# Reading a nanobody interface with a 14-3-3 protein

The target is a eukaryotic 14-3-3 domain-containing protein.

Target sequence: MYVQLSNCIIKCLKLGIIKDSQKAYQQAFDISKAEMQPTHPIRLGLALNFSVFFYEILNSPEEACKLAKQAFDDAIAELDTLSEESYKDSTLIMQLLRDNLTLWTSDNAVEGEESEEPKE

Starting nanobody, numbered sequentially along the chain: EVQLLESGGGEVQPGGSLRLSCAASGFTFSSYDMSWYRQAPGKQREWVSTILRKGKTFYAESVKGRFTISRDNAKNTLYLQMSSLRAEDTAVYYCARLLLLNPSPDDPPGENVWGQGTLVTVKP

This is the structural model for those sequences.
């Protein structure tokens, strides 16, 4: 009886935390797009983390791929804006974006949240 | 067929200089960013330098100021001028066209191209 009520309250709190997290990601990403070049490692890192949030938490693989691909393509188009200080960090994050896109657009991309346990 | 062929390796004394070349074929060289990597015995392959298609250059901290990457698009050739060589520069040096940094629509996705490597030995 107490456990059933506690589970309902935890579920409602979890949904509220997810909505707040999405708002926080969106605000940070919008700021990074207004203030930073597409090749900036902070902007790329926010895009990566936000795309993973769409994929893993919101179970929204199409939005995850769209965001990751746009961030990757924008960086490629302005690759000459890379600074020497950020080259390694930015290109590493770009590689992670592409790796995720490759994984997420494979035959099992739409089932990214379902069982990752190996089949027996 | 896309091919990268390194040359110019050899033995050199500390403080010496060496120039590596990489002959490229099978693709439009001028449209791609190009890199040098190296691998010392028992270590993982490490990034050394990159030159973008428009000429901008980047260097690993360990070689900055001593190595100069350049390209000659008319000869389809990538270069690495190495100076002030040290014992820790001893490695097999690889020319690379990394697909992530070269997103040509004409290339198959997910494939990097490496040369065979050329050995540089800095002897005491």
């Amino acid at each position: 009886m107490y456990v059933q009520l506690s589970n309902c309250i935890i579920k409602c709190l979890k949904l509220g935390i997810i909505k707040d997290s999405q708002k926080a990601y969106q605000q940070a990403f919008d700021i990074s797009k207004a203030e930073m070049q597409p090749t900036h490692p902070i902007r790329l890192g926010l895009a990566l983390n936000f795309s993973v949030f769409f994929y893993e938490i919101l179970n929204s693989p199409e939005e995850a791929c769209k965001l990751a691909k746009q961030a990757f393509d924008d960086a490629i188009a302005e690759l000459d804006t890379l600074s020497e200080e950020s080259y390694k960090d930015s290109t590493l994050i770009m590689q992670l974006l592409r790796d995720n896109l490759t994984l997420w657009t494979s035959d099992n991309a739409v089932e990214g949240e379902e069982s990752e346990e190996p089949k027996e | 067929e896309v091919q990268l062929l390194e040359s110019g390796g050899g033995e050199v004394q500390p403080g010496g200089s060496l120039r590596l070349s990489c002959a490229a074929s099978g693709f439009t060289f001028s449209s791609y960013d190009m890199s040098w990597y190296r691998q010392a015995p028992g270590k993982q392959r490490e990034w050394v330098s990159t030159i973008l298609r428009k000429g901008k250059t980047f260097y690993a901290e360990s070689v900055k100021g001593r190595f100069t990457i350049s390209r000659d698009n008319a000869k389809n050739t990538l270069y690495l001028q190495m100076s002030s060589l040290r014992a820790e520069d001893t490695a097999v040096y690889y020319c690379a066209r990394l697909l992530l940094l070269n997103p040509s629509p004409d290339d198959p996705p997910g494939e990097n191209v490496w040369g065979q490597g050329t050995l540089v030995t800095v002897k005491p």

All structures and binding effects described here are predicted by computer, not measured in a laboratory.

## The CDR2 and CDR3 loops

Predicted binding by the Lys54→Asn variant trails that of the parent sequence, the best design so far. In the binder's CDR2, Lys54 only grazes target Asp80, yet with Asn no reliable binding arrangement emerges. Losing a positive charge near that acid may be the cause.

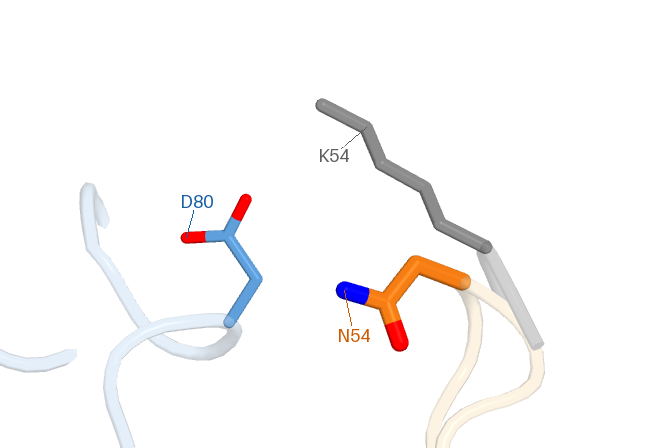
Lys54→Asn near target Asp80, with the old side chain gray, the new one orange and target residues blue. These views use one predicted model apiece and draw its polar contacts as dashes; the text counts only contacts that most of the models share.

The variant with Leu101→Phe and Asn102→Ser in CDR3 gains predicted affinity. Binder Leu101 merely brushes target Leu79, Tyr87 and Thr91, whereas Phe rests against target Ile76, Leu79, Thr91 and Met94. Binder position 102 makes no steady contact either way, while binder Leu99 gains a backbone hydrogen bond to target Arg98. The larger ring plausibly fills this mostly nonpolar patch better, though the pair does not isolate it. Both mutations enter the parent sequence.

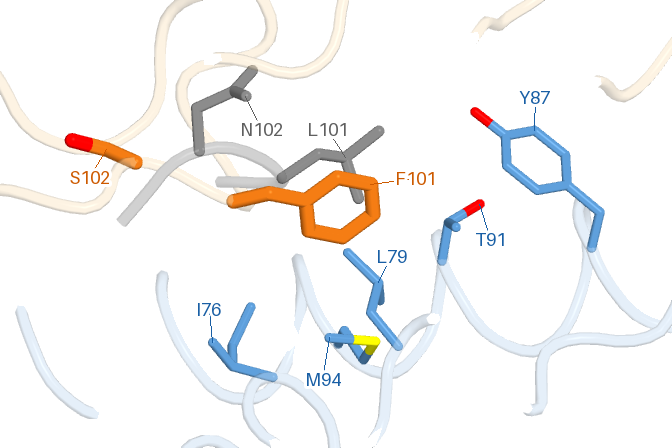
Leu101→Phe and Asn102→Ser with target Ile76, Leu79, Tyr87, Thr91 and Met94.

Given Phe58→Lys and Gly110→Gln, modelled binding drops sharply. In CDR2, Phe58 lies across target Leu82, Ser83, Glu84 and Tyr87, while Gly110 in CDR3 scarcely reaches target Arg98. The variant cannot be placed confidently. Trading a well-packed ring for a flexible, charged chain seems the likelier cause.

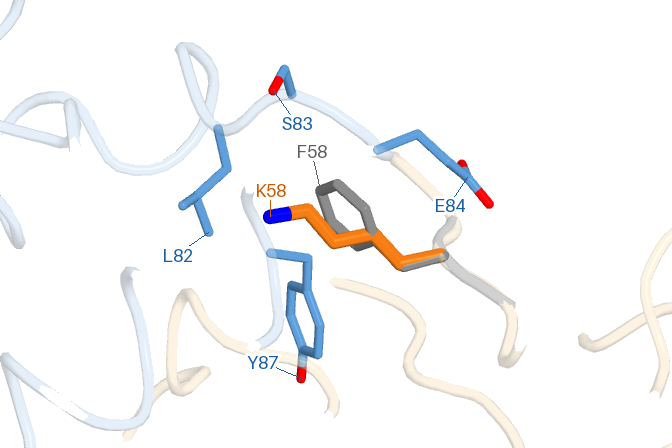
Phe58→Lys overlaid on the parent pose, beside target Leu82, Ser83, Glu84 and Tyr87.

For Leu100→Tyr, the computed verdict is unfavorable. Binder Leu100 nestles among target Phe72, Thr91, Met94, Gln95 and Arg98, all on helices. Tyr keeps only the arginine contact, and binder Phe101 loses target Leu79. A long ring with a polar tip probably fits poorly here and disturbs its neighbor.

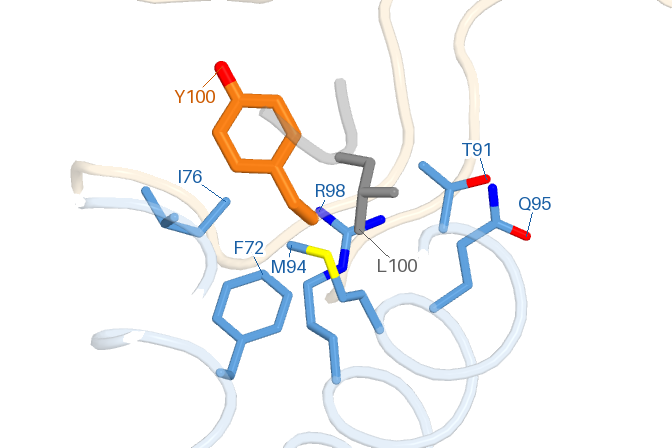
Leu100→Tyr with target Phe72, Thr91, Met94, Gln95 and Arg98.

It would seem that Leu52→Lys with Phe58→Ile leaves predicted affinity far lower. In the parent, binder Leu52 leans on target Leu79 and binder Phe58 covers the patch around target Tyr87; the variant has no dependable pose. Placing a charge against leucine and removing the ring could each do harm.

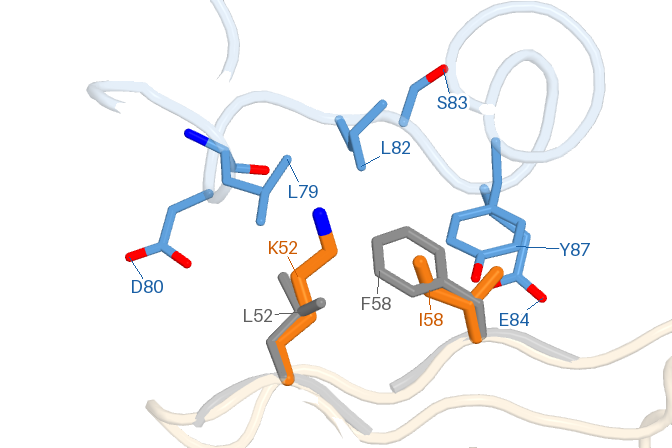
Leu52→Lys and Phe58→Ile overlaid on the parent pose, near target Leu79, Asp80, Leu82 and Tyr87.

## CDR3 along the target helices

When Leu99→Gln is introduced, the modelled complex is tighter. The residue keeps its backbone hydrogen bond to target Arg98, and binder Ser102 and Ser104 now form their own to that arginine, although binder Phe101 loses target Ile76 and Met94. The benefit may be indirect, with Gln letting the loop settle around the arginine. Gln99 joins the parent sequence.

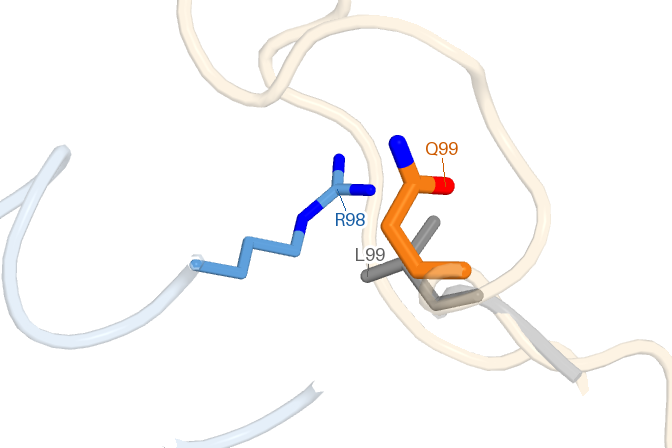
Leu99→Gln beside target Arg98.

Predicted binding with Leu100→Asp and Pro105→His falls far behind that of the parent sequence. Binder Leu100 sits against target Phe72, Thr91, Met94 and Gln95, whereas binder Pro105 only skims target Arg98. No convincing complex is found, and position 100 appears to have more to lose.

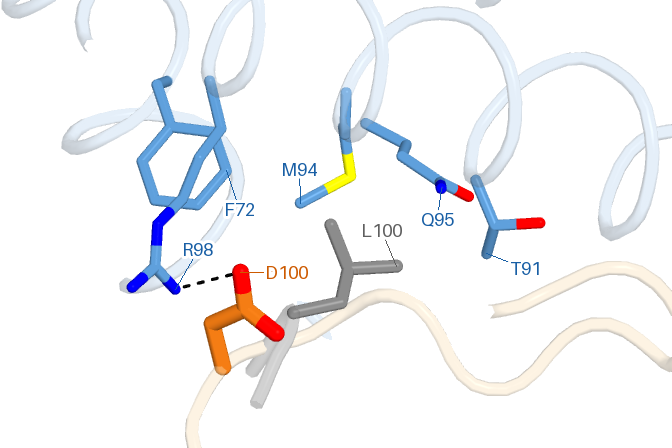
Leu100→Asp with target Phe72, Thr91, Met94, Gln95 and Arg98.

The Phe101→Leu variant loses much of its predicted affinity. The ring's contact with target Leu79 gives way to an uncertain pose. Because this mutation restores the starting residue by itself, it suggests that Phe contributes to the earlier paired gain.

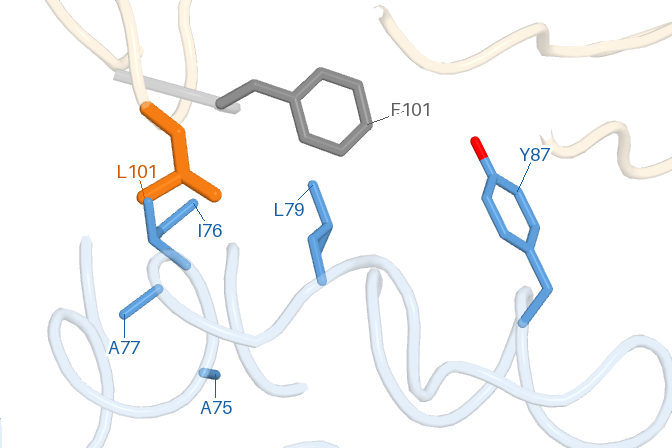
Phe101→Leu overlaid on the parent pose, near target Ile76, Leu79 and Tyr87.

Given Gln99→Asp and Phe101→Leu, computed binding drops steeply. The parent residues engage target Arg98 and Leu79 respectively, but the variant has no reliable placement. An acid near arginine might look attractive, yet it does not make up for the missing ring.

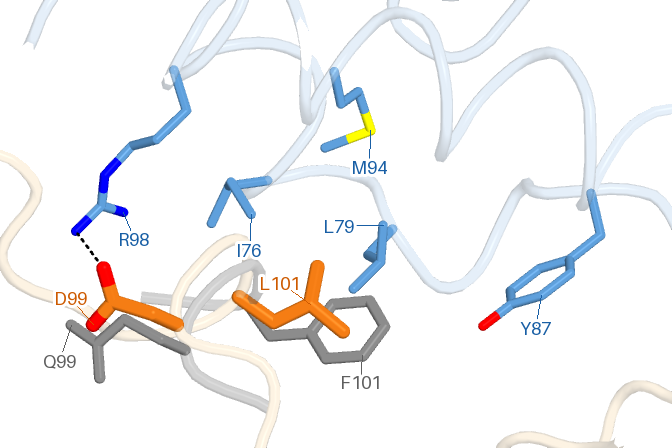
Gln99→Asp and Phe101→Leu with target Ile76, Leu79, Tyr87, Met94 and Arg98.

For Gln99→Trp with Phe101→Met, the predicted verdict is unfavorable. Trp keeps the backbone bond and adds packing against target Gln95 and Arg98, while Met holds target Leu79 and adds Thr91. However, binder Ser102 loses its backbone bond to target Arg98. The extra packing may not repay a shifted loop or the loss of Phe.

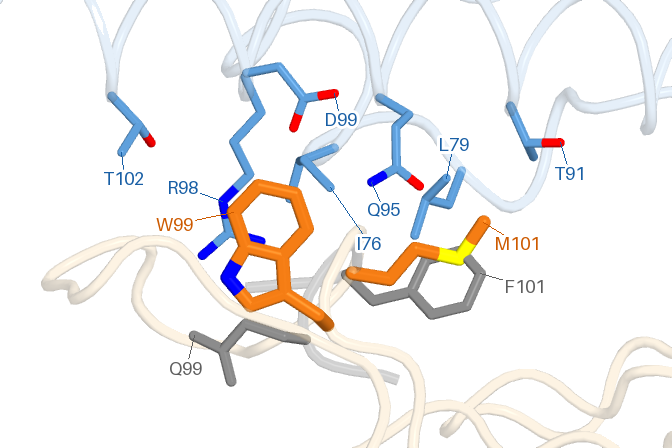
Gln99→Trp and Phe101→Met with target Leu79, Thr91, Gln95 and Arg98.

Pro103→Leu appears to leave modelled affinity much lower. The proline has no lasting target contact, whereas Leu reaches target Ile76, and binder Phe101 regains target Ile76 and Met94. Yet binder Ser102 and Ser104 lose their backbone bonds to target Arg98. Proline restricts backbone motion, so it probably holds the loop in a shape that supports those bonds.

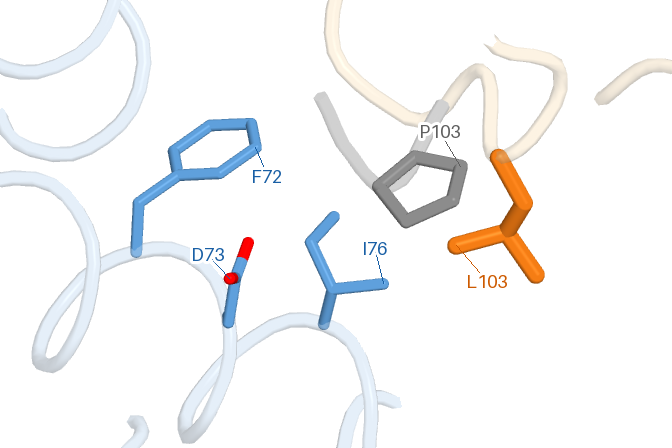
Pro103→Leu near target Phe72, Asp73 and Ile76.

When Leu100→Asp is introduced alone, the predicted complex is far weaker. Leucine's packing around target Phe72 and Met94 gives way to no trustworthy pose, so this mutation is damaging even without Pro105→His. Burying a carboxylate among nonpolar groups is likely costly, because it must shed its surrounding water.

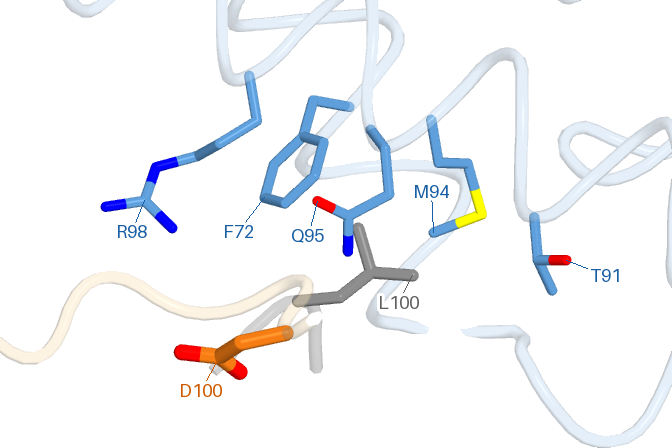
Leu100→Asp amid target Phe72, Thr91, Met94, Gln95 and Arg98.

## The rim and center of the interface

Computed binding with Asp33→Ala and Asp107→Tyr trails that of the parent sequence. In CDR1, Ala gives up a glancing contact with target Leu79. In CDR3, Tyr reaches target Leu101, where Asp has no steady partner. Binder Phe101 gains target Met94 and binder Pro109 gains target Arg98, but binder Ser102 loses its bond to that arginine. Either mutation could be responsible.

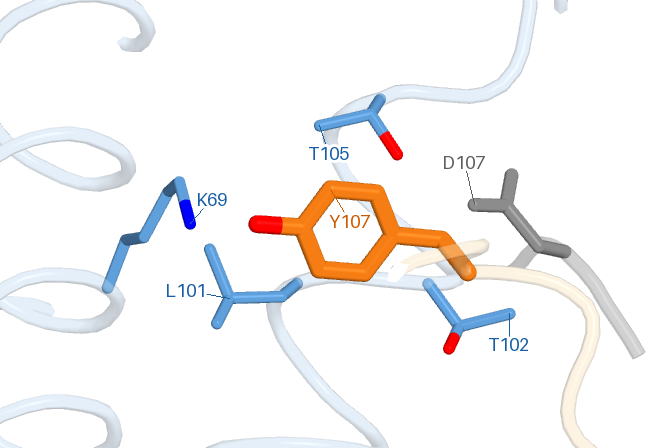
Asp107→Tyr, with the parent binder overlaid on the new pose, near target Lys69, Leu101, Thr102 and Thr105.

The variant with Phe101→Leu and Pro105→Gly suffers a large loss of predicted affinity. The new Leu touches target Ile76 as well as Leu79, and binder Leu100 gains packing against target Arg98. Gly loses proline's faint contact with that arginine, and the backbone bonds from binder Ser102 and Ser104 disappear. Glycine may loosen the loop, though Phe101→Leu is already very costly alone.

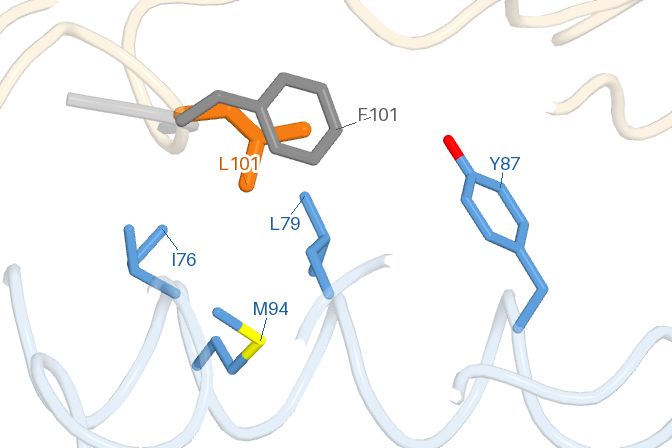
Phe101→Leu with target Ile76, Leu79, Tyr87 and Met94.

Given Leu100→Asn, expected binding falls sharply. Leucine's seat by target Phe72 and Met94 is replaced by no well-defined arrangement. Asn is neutral and roughly similar in size, so the problem here seems to extend beyond charge to polarity.

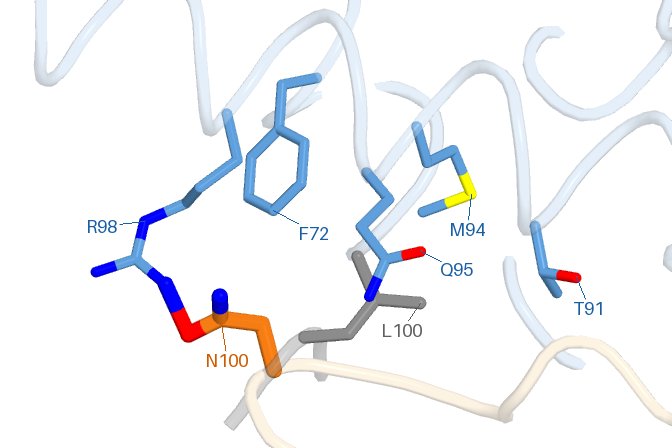
Leu100→Asn with target Phe72, Thr91, Met94, Gln95 and Arg98.

For Phe58→Trp, the computed verdict is strongly unfavorable. Phe fits against target Leu82, Ser83, Glu84 and Tyr87, where a loop meets a helix, but the Trp variant cannot be positioned reliably. Being aromatic is apparently not enough, and the larger ring may not fit.

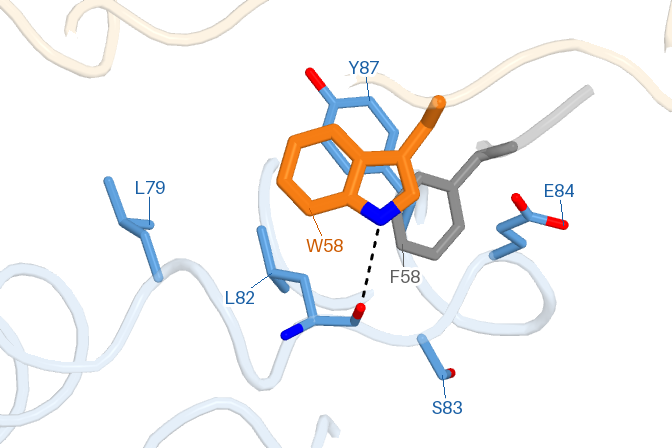
Phe58→Trp with target Leu79, Leu82, Ser83, Glu84 and Tyr87.

It would seem that Ser102→Thr with Asp107→Tyr leaves predicted affinity higher. Thr keeps the backbone bond to target Arg98 and adds further hydrogen bonding to it. Tyr lies against target Leu101 and Thr105, which Asp does not engage. Unlike the pairing with Asp33→Ala, this one extends the interface while binder position 102 stays anchored, which may explain the difference, though neither mutation is tested alone. Both are carried forward.

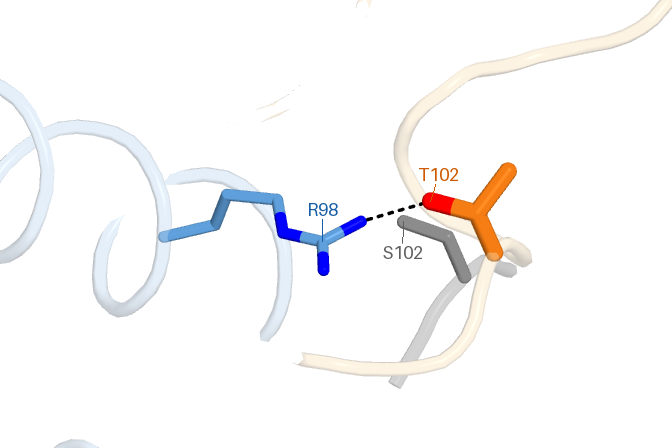
Ser102→Thr beside target Arg98.

## The whole interface

The best design overall carries Leu99→Gln, Leu101→Phe, Asn102→Thr and Asp107→Tyr, and is predicted to bind far better than the start.

Final sequence: EVQLLESGGGEVQPGGSLRLSCAASGFTFSSYDMSWYRQAPGKQREWVSTILRKGKTFYAESVKGRFTISRDNAKNTLYLQMSSLRAEDTAVYYCARLQLFTPSPDYPPGENVWGQGTLVTVKP

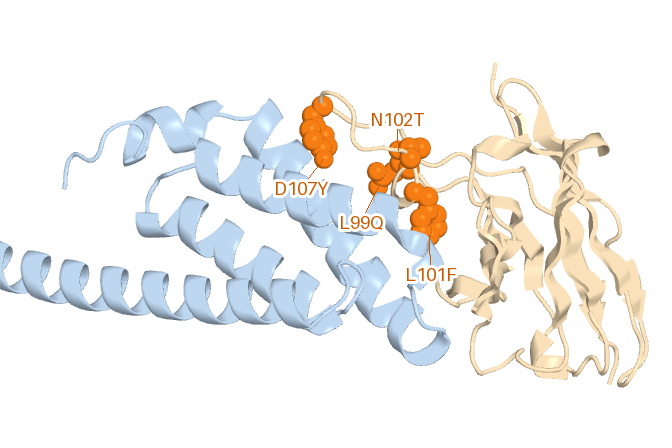
The final complex, with the target pale blue, the binder pale orange and side chains that differ from the start as orange spheres.

The predictions favor a binder with closely fitted nonpolar side chains: Leu100 against target Phe72 and Met94, Phe101 and Leu52 against target Leu79, and Phe58 against target Leu82 and Tyr87. Binder Trp47 packs beside that tyrosine, and binder Thr50 hydrogen-bonds to it. Positive charges suit the nearby acids, with binder Lys54 and Lys64 forming salt bridges to target Asp80 and Glu84 respectively.

They also favor a CDR3 that surrounds target Arg98 with hydrogen bonds, using polar Gln99 and Thr102 and rigid Pro103. In that setting, binder Tyr107 can reach target Leu101 and Thr105.

In the binder, the predictions argue against polar or bulky replacements for Leu100, Leu in place of Phe101, replacing Phe58 and removing the charge of Lys54. They also disfavor extra packing that comes at the expense of hydrogen bonds to target Arg98.